Biochemist: The target is a putative phage tail assembly chaperone from Vibrionaceae: METNKNEIVTKAETLSALELVKSMQGAQVAIVPISMRGHKIHDGMKFHVSLADYNKFLNSQQTGKISPTAAGKEFLMHTVDPEDAQLLEEILKVVGTIDTILPEVTNQISPNMQEALD

The starting nanobody, numbered sequentially, is: QVQLQESGGGLVQAGGSLRLSCAASGSVYWIYNADWDRQAPGKQRELVATINHRGSTKYADSVKGRFTISRDNAKNTVYLQMNSLKPEDTAVYYCNARIMDYDGDMYDYWGQGTQVTVSS

A model of the two together, with the target as the first chain:
């Protein structure tokens, strides 16, 4: 009884990589702790970001008709966990908060492809 | 600024249907959520239907299965399809919505209402 080790290994690696990548295709969750001026505001605000949500955000910025601020606020308000939506709306009225929150969300949902190469 | 205008009300016989529209005009970037309320003579205003920013809906028990709230974001319009109407559905129907303007600021807006009258 002879097992084709090369074929078995190659087939297993292909299915594992494909299945692994498919497992990454669901919505991603960013968890953003928020403190302002020395006060803890939220321990970890959750944002549920699908590929469609992310693509809409990127595409809205290509038209030139929408302010980057409105596009960013829409993205955050659209993806935030419902229980945090009221608080986020008020946080976004504070000067400068979008400049910290938006990049943190987009950074956390990144697949971190460069880290894997090292 | 932003205005909400309801339309589609009127007189209809019991068992009939109407579709209400709520059109947002002005500096409307994104309708975040919207509600239909109603107020019958001598009664308190009640929530009829709500739709959130992801399209999830909720209904008052008295209208569940008969009314459908929907939205068309391209037209900045919210709808209430009312089927199997009953005399007890007679009321002024109000649209209200939380809307983001082109600067990214969010505010609540209310329409003036549209009369629905269901005859027996």

All structures and binding outcomes here are computed predictions, not measurements.

What does the nanobody substitution D103->L do?

Structural biologist: D103, in CDR3, only grazes target S67, T69, A70 and K73. The substitution is predicted to be neutral and is not kept. Leucine skims the same residues, so this position probably contributes little.

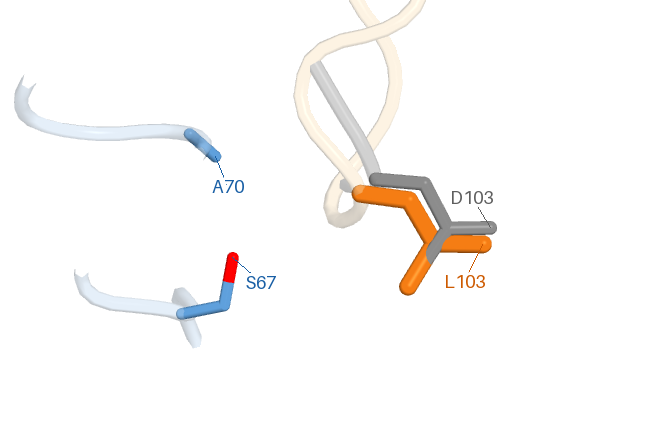
D103->L beside target S67 and A70, with the old side chain gray, the new one orange and target residues blue. Only one of the repeated predictions is pictured each time, with dashes for its possible hydrogen bonds; the text goes by what most predictions agree on, which may be fewer bonds.

Biochemist: And R98->K?

Structural biologist: R98, also in CDR3, forms a salt bridge with target E89. Predicted binding is improved, making this the incumbent, the design we build on. Lysine keeps the bridge and also packs against E89, perhaps because its shorter side chain fits more snugly.

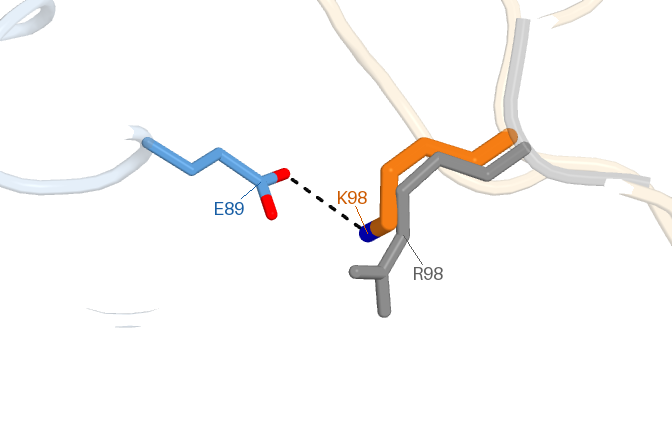
R98->K beside target E89.

Biochemist: What about W30->K with M100->Y?

Structural biologist: W30, in CDR1, lies against target E74, M77 and H78, and M100, in CDR3, against K73 and E74. The pair is predicted to be strongly deleterious. No reliable bound structure emerges, and neither substitution can be singled out.

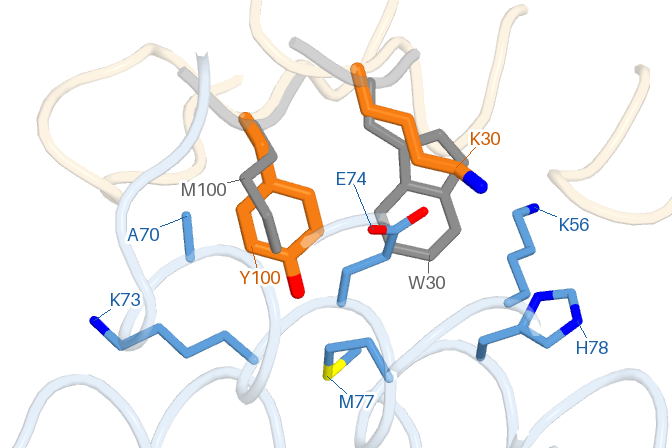
W30->K and M100->Y, overlaid on the earlier pose, near target K73, E74, M77 and H78.

Biochemist: How does G55->D with M100->F fare?

Structural biologist: G55, in CDR2, has no stable contact, while M100 meets target K73 and E74. This better predicted binder becomes the incumbent. F100 covers the same residues, D55 makes no lasting contact, and binder H53 shifts its hydrogen bond from the backbone of target H78 to that of V80. The phenyl ring may suit the hydrocarbon stems of K73 and E74, though neither substitution is tested alone.

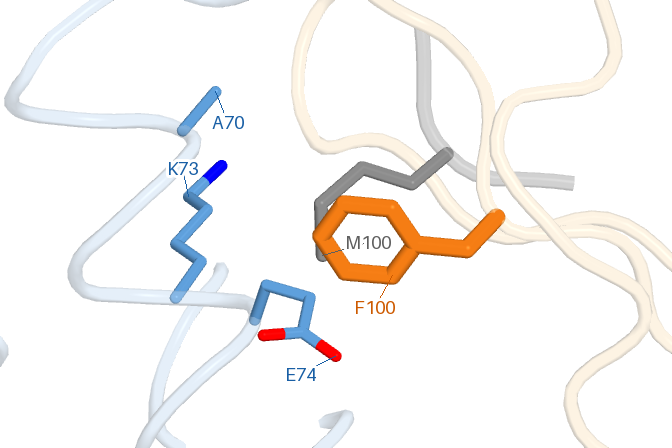
M100->F beside target A70, K73 and E74.

Biochemist: What happens with R54->K and G104->Q?

Structural biologist: R54, in CDR2, forms a salt bridge with target D53 and a hydrogen bond to the H78 backbone. G104, in CDR3, brushes target A70 and K73. Predicted binding is sharply reduced, and the complex is too uncertain to show why.

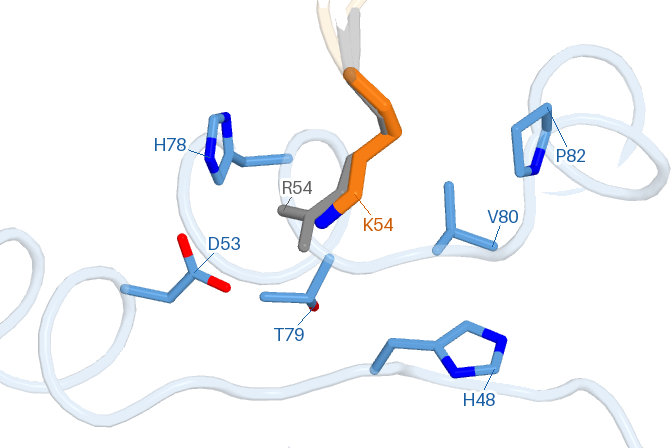
R54->K near target D53, H78 and P82.

Biochemist: And G104->Y alone?

Structural biologist: It replaces the glycine skimming target A70 and K73, giving a much poorer predicted binder. Yet tyrosine packs on both and adds a backbone hydrogen bond to K73. The loop may need glycine's conformational freedom more than extra contact.

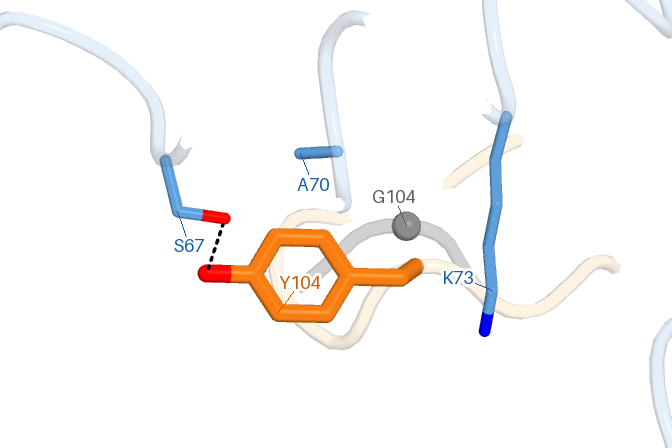
G104->Y beside target S67, A70 and K73.

Biochemist: What about Y102->V with G104->N?

Structural biologist: Y102, in CDR3, rests on target K65 and I66, with G104 near A70 and K73. This round is predicted to be strongly deleterious. Valine scarcely reaches its neighbors, while asparagine makes the contacts Y104 does. Lost aromatic packing, lost flexibility or both could be responsible.

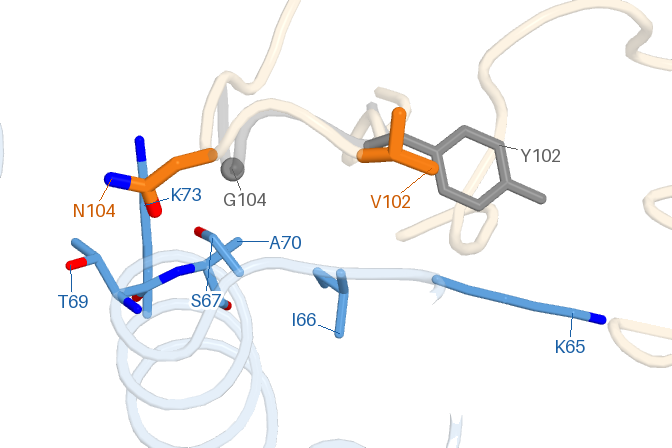
Y102->V and G104->N near target K65, I66, A70 and K73.

Biochemist: Suppose Y29->Q, F100->V and Y102->V come together?

Structural biologist: Y29, in CDR1, contacts target I66 and E74; F100 covers K73 and E74, and Y102 covers K65 and I66. Predicted binding is greatly reduced. The nanobody has no convincing placement, plausibly because so much aromatic surface is gone.

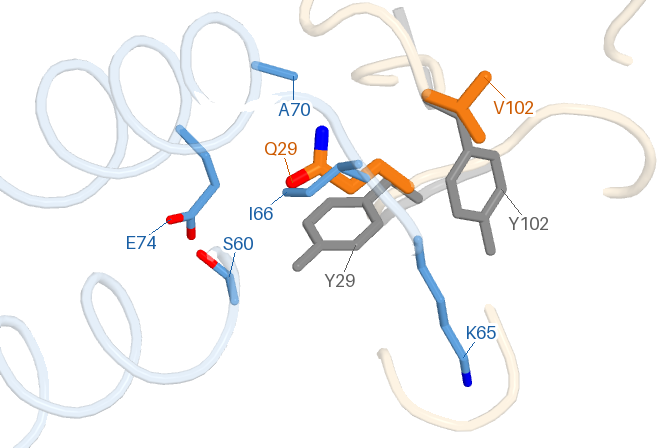
Y29->Q and Y102->V near target K65, I66 and E74.

Biochemist: What does W30->A do?

Structural biologist: W30 now packs against target E74 and H78 and hydrogen-bonds to E74. Predicted binding is essentially unchanged, so the incumbent stays. Alanine still touches E74, and binder Y29 gains contact with target K56 and S60, including a hydrogen bond to S60. That may offset the missing indole.

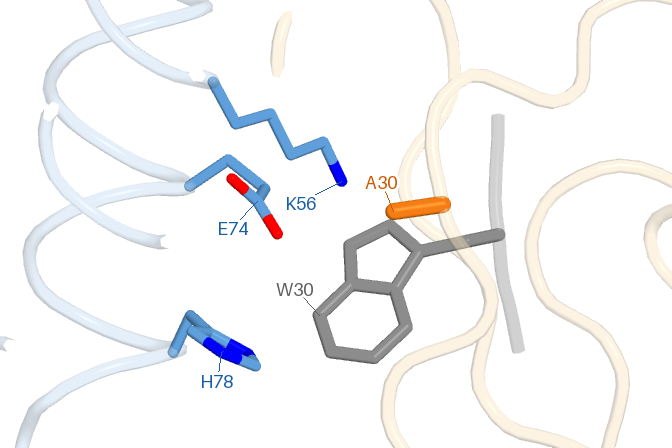
W30->A beside target K56, E74 and H78.

Biochemist: And F100->Q?

Structural biologist: F100 lies across target K73 and E74. The variant is a far poorer predicted binder. Glutamine retains only the E74 contact, suggesting that a flexible polar chain cannot replace the ring, even beside charged residues.

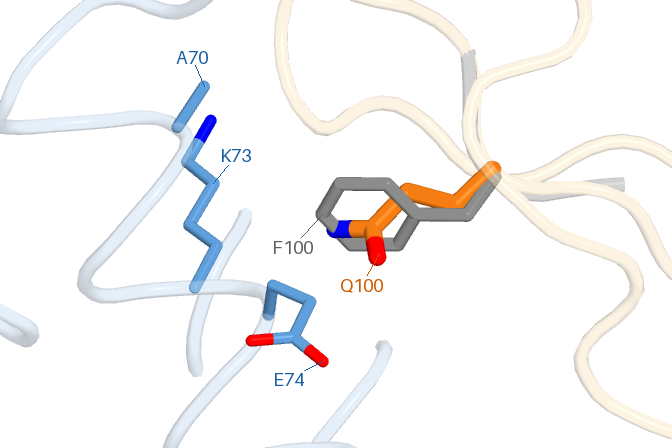
F100->Q beside target A70, K73 and E74.

Biochemist: How about W30->A, Y32->F and M106->S together?

Structural biologist: W30 meets target E74 and H78. Y32, in CDR1, packs on target M77 and hydrogen-bonds to its backbone, while M106, in CDR3, touches M77 and E89. The combination is predicted to be beneficial and becomes the incumbent. A30 touches target E74, F32 stays against M77, S106 hydrogen-bonds to E89, and binder Y29 again reaches S60. Since W30->A alone is neutral, the gain probably involves one or both of its companions.

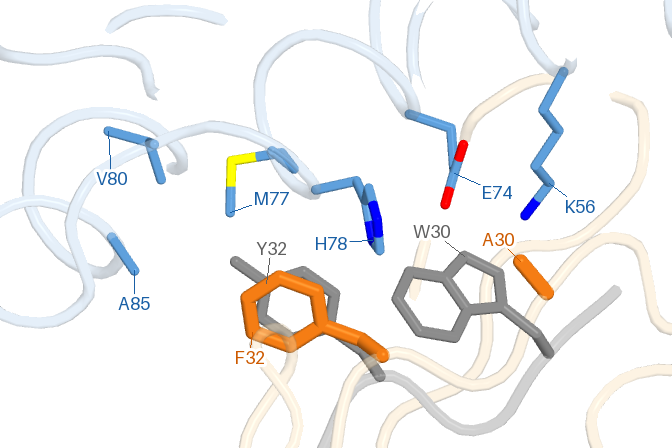
Y32->F and W30->A near target E74, M77 and H78.

Biochemist: What follows from Y102->L with S106->R?

Structural biologist: Y102 sits on target K65 and I66, and S106 bonds to target E89. Predicted binding is reduced. Leucine makes only glancing contact, and R106 forms a salt bridge with E89 while binder K98 loses its own. The design seems to give up packing merely to exchange bridges.

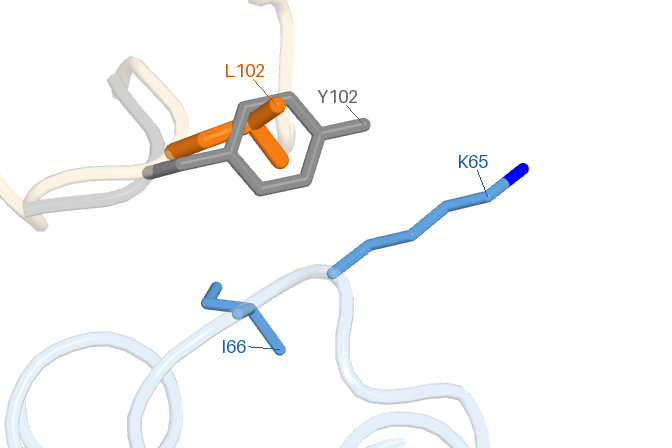
Y102->L beside target K65 and I66.

Biochemist: And Y29->L with R54->K?

Structural biologist: Y29 now contacts target S60, I66, A71 and E74, while R54 engages target D53, H78 and P82. This is a much poorer predicted binder. Leucine packs on I66, A70 and E74 without the S60 hydrogen bond, and lysine keeps only P82. Charge alone apparently cannot reproduce arginine's bonding, though either substitution could explain the drop.

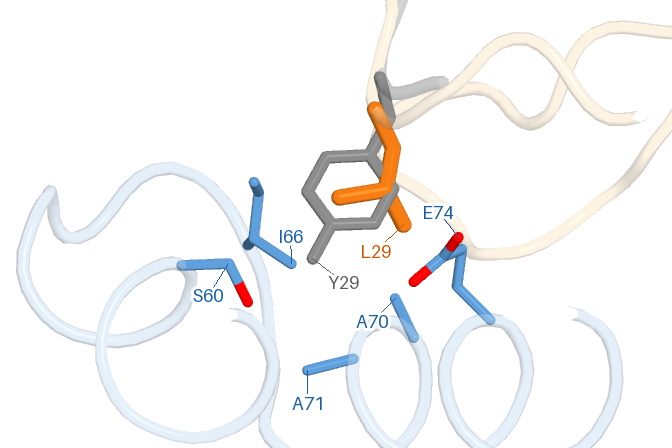
Y29->L near target S60, I66, A70 and E74.

Biochemist: What about F100->L?

Structural biologist: In this incumbent, F100 rests against target E74 and M77. The substitution is predicted to be strongly deleterious. There is no dependable structure to inspect, but hydrophobicity alone seems insufficient, and the ring's size or flatness may matter.

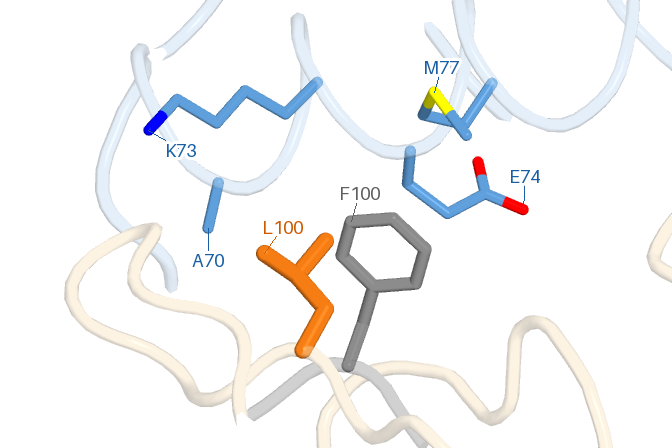
F100->L near target K73, E74 and M77.

Biochemist: How do Y29->M, H53->V and R54->H fare?

Structural biologist: Y29 occupies the patch around target S60 and I66. H53, in CDR2, packs against target H78 and P82 and bonds to the V80 backbone, while R54 bridges to target D53. Predicted binding is greatly reduced. No clear binding mode remains, perhaps because CDR1 and CDR2 are disturbed together.

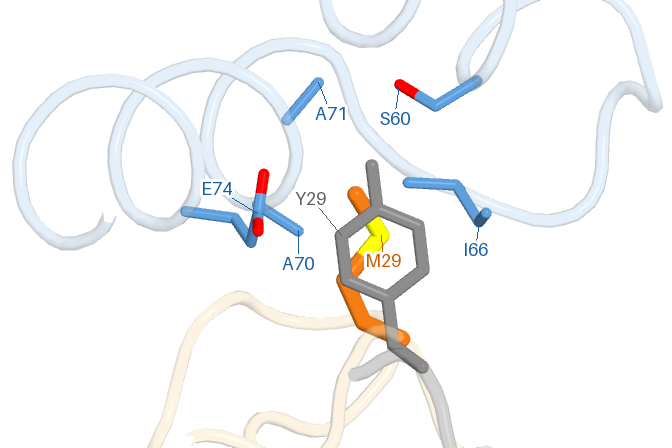
Y29->M near target S60, I66 and E74.

Biochemist: And N52->Y, H53->N and Y102->W?

Structural biologist: N52, in CDR2, grazes target P82; H53 contacts H78, V80 and P82, and Y102 contacts K65 and I66. This round gives a far poorer predicted binder. Y52 packs on target P82, N53 bonds to the backbone of M77, H78 and V80, and W102 keeps tyrosine's partners. However, binder R54 loses its salt bridge to target D53 and its hydrogen bonds to H78, which may outweigh those gains.

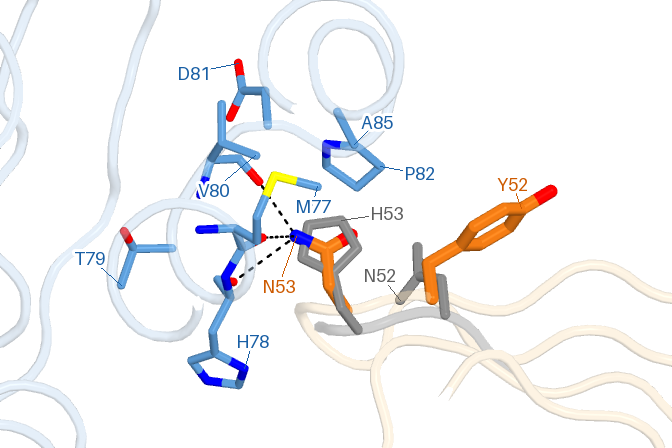
H53->N and N52->Y near target M77, H78, V80 and P82.

Biochemist: What about Y29->M with G104->S?

Structural biologist: Y29 bonds to target S60 and packs around I66 and E74, while G104 lightly touches A70 and K73. The pair is predicted to be strongly deleterious. Without a trustworthy complex the cause is unclear, though the result matches other replacements at both positions.

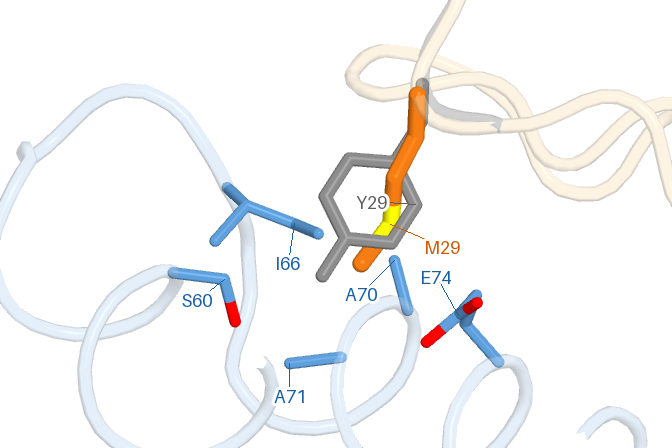
Y29->M near target S60, I66, A71 and E74.

Biochemist: And N52->F alone?

Structural biologist: N52 hardly reaches target P82, and predicted binding is sharply reduced when it changes. Phenylalanine finds no stable partner, and binder R54 loses its hydrogen bonds to target H78 while gaining contact with H48. As with tyrosine, a bulky ring here may displace the arginine.

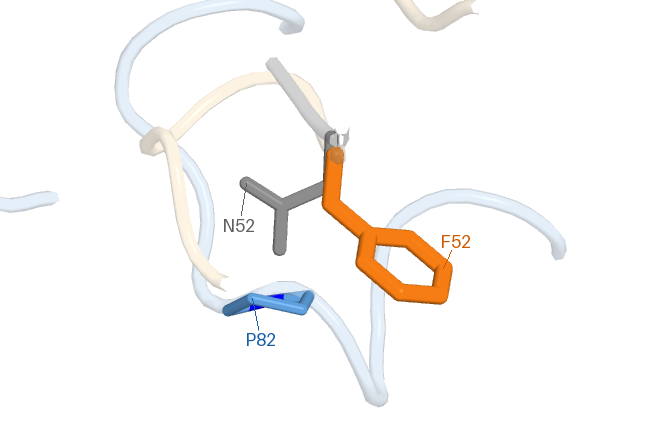
N52->F beside target P82.

Biochemist: What do Y29->I and H53->F do?

Structural biologist: Besides packing, Y29 hydrogen-bonds to target S60, and H53 to the target's V80 backbone. The result is a much poorer predicted binder. Its placement is uncertain, but neither new side chain can form those bonds, which may contribute.

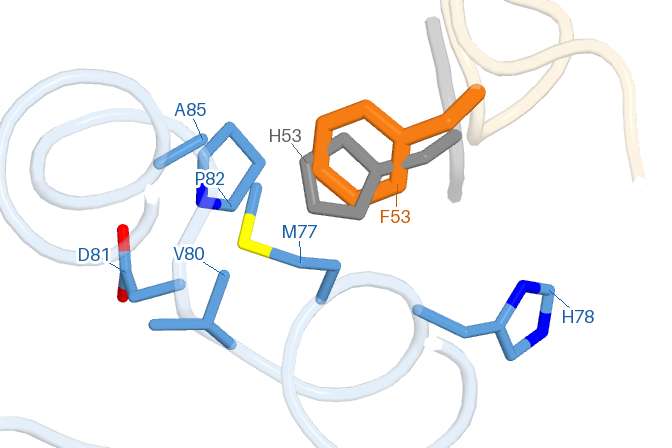
H53->F near target H78, V80 and P82.

Biochemist: Which design comes out best overall?

Structural biologist: The incumbent carrying W30->A, Y32->F, G55->D, R98->K, M100->F and M106->S is a far better predicted binder than the start, with moderate confidence in its modelled interface. Its sequence is: QVQLQESGGGLVQAGGSLRLSCAASGSVYAIFNADWDRQAPGKQRELVATINHRDSTKYADSVKGRFTISRDNAKNTVYLQMNSLKPEDTAVYYCNAKIFDYDGDSYDYWGQGTQVTVSS

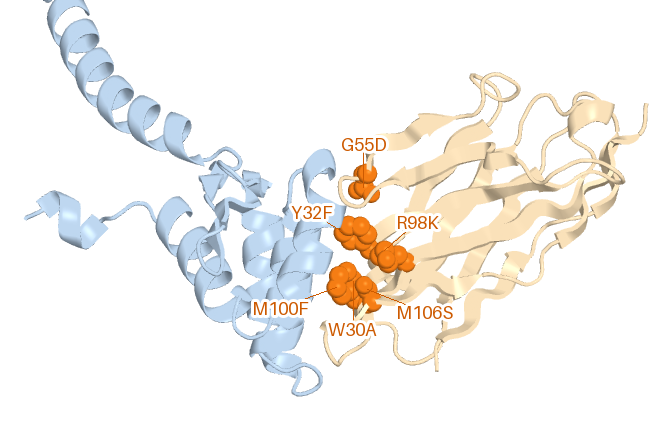
The final complex, with the target pale blue, the binder pale orange and side chains that differ from the start as orange spheres.

Biochemist: So what does this target want from a binder?

Structural biologist: The predictions favor aromatic packing: binder Y29 against target I66 and E74 with a hydrogen bond to S60, F32 on M77, F100 on E74 and M77, and Y102 on the K65 and I66 loop. The evidence is clearest for F100, where substitutions are tested alone.

They also favor well-placed polar groups: binder H53 at the target's V80 backbone, R54 at target D53 and H78, and K98 and S106 at target E89. Alanine suffices at binder position 30, while 104 appears to need glycine. They argue against a ring at binder position 52, aliphatic or polar replacements for the rings at 29, 100 and 102, and new contacts that come at the expense of R54's bonds.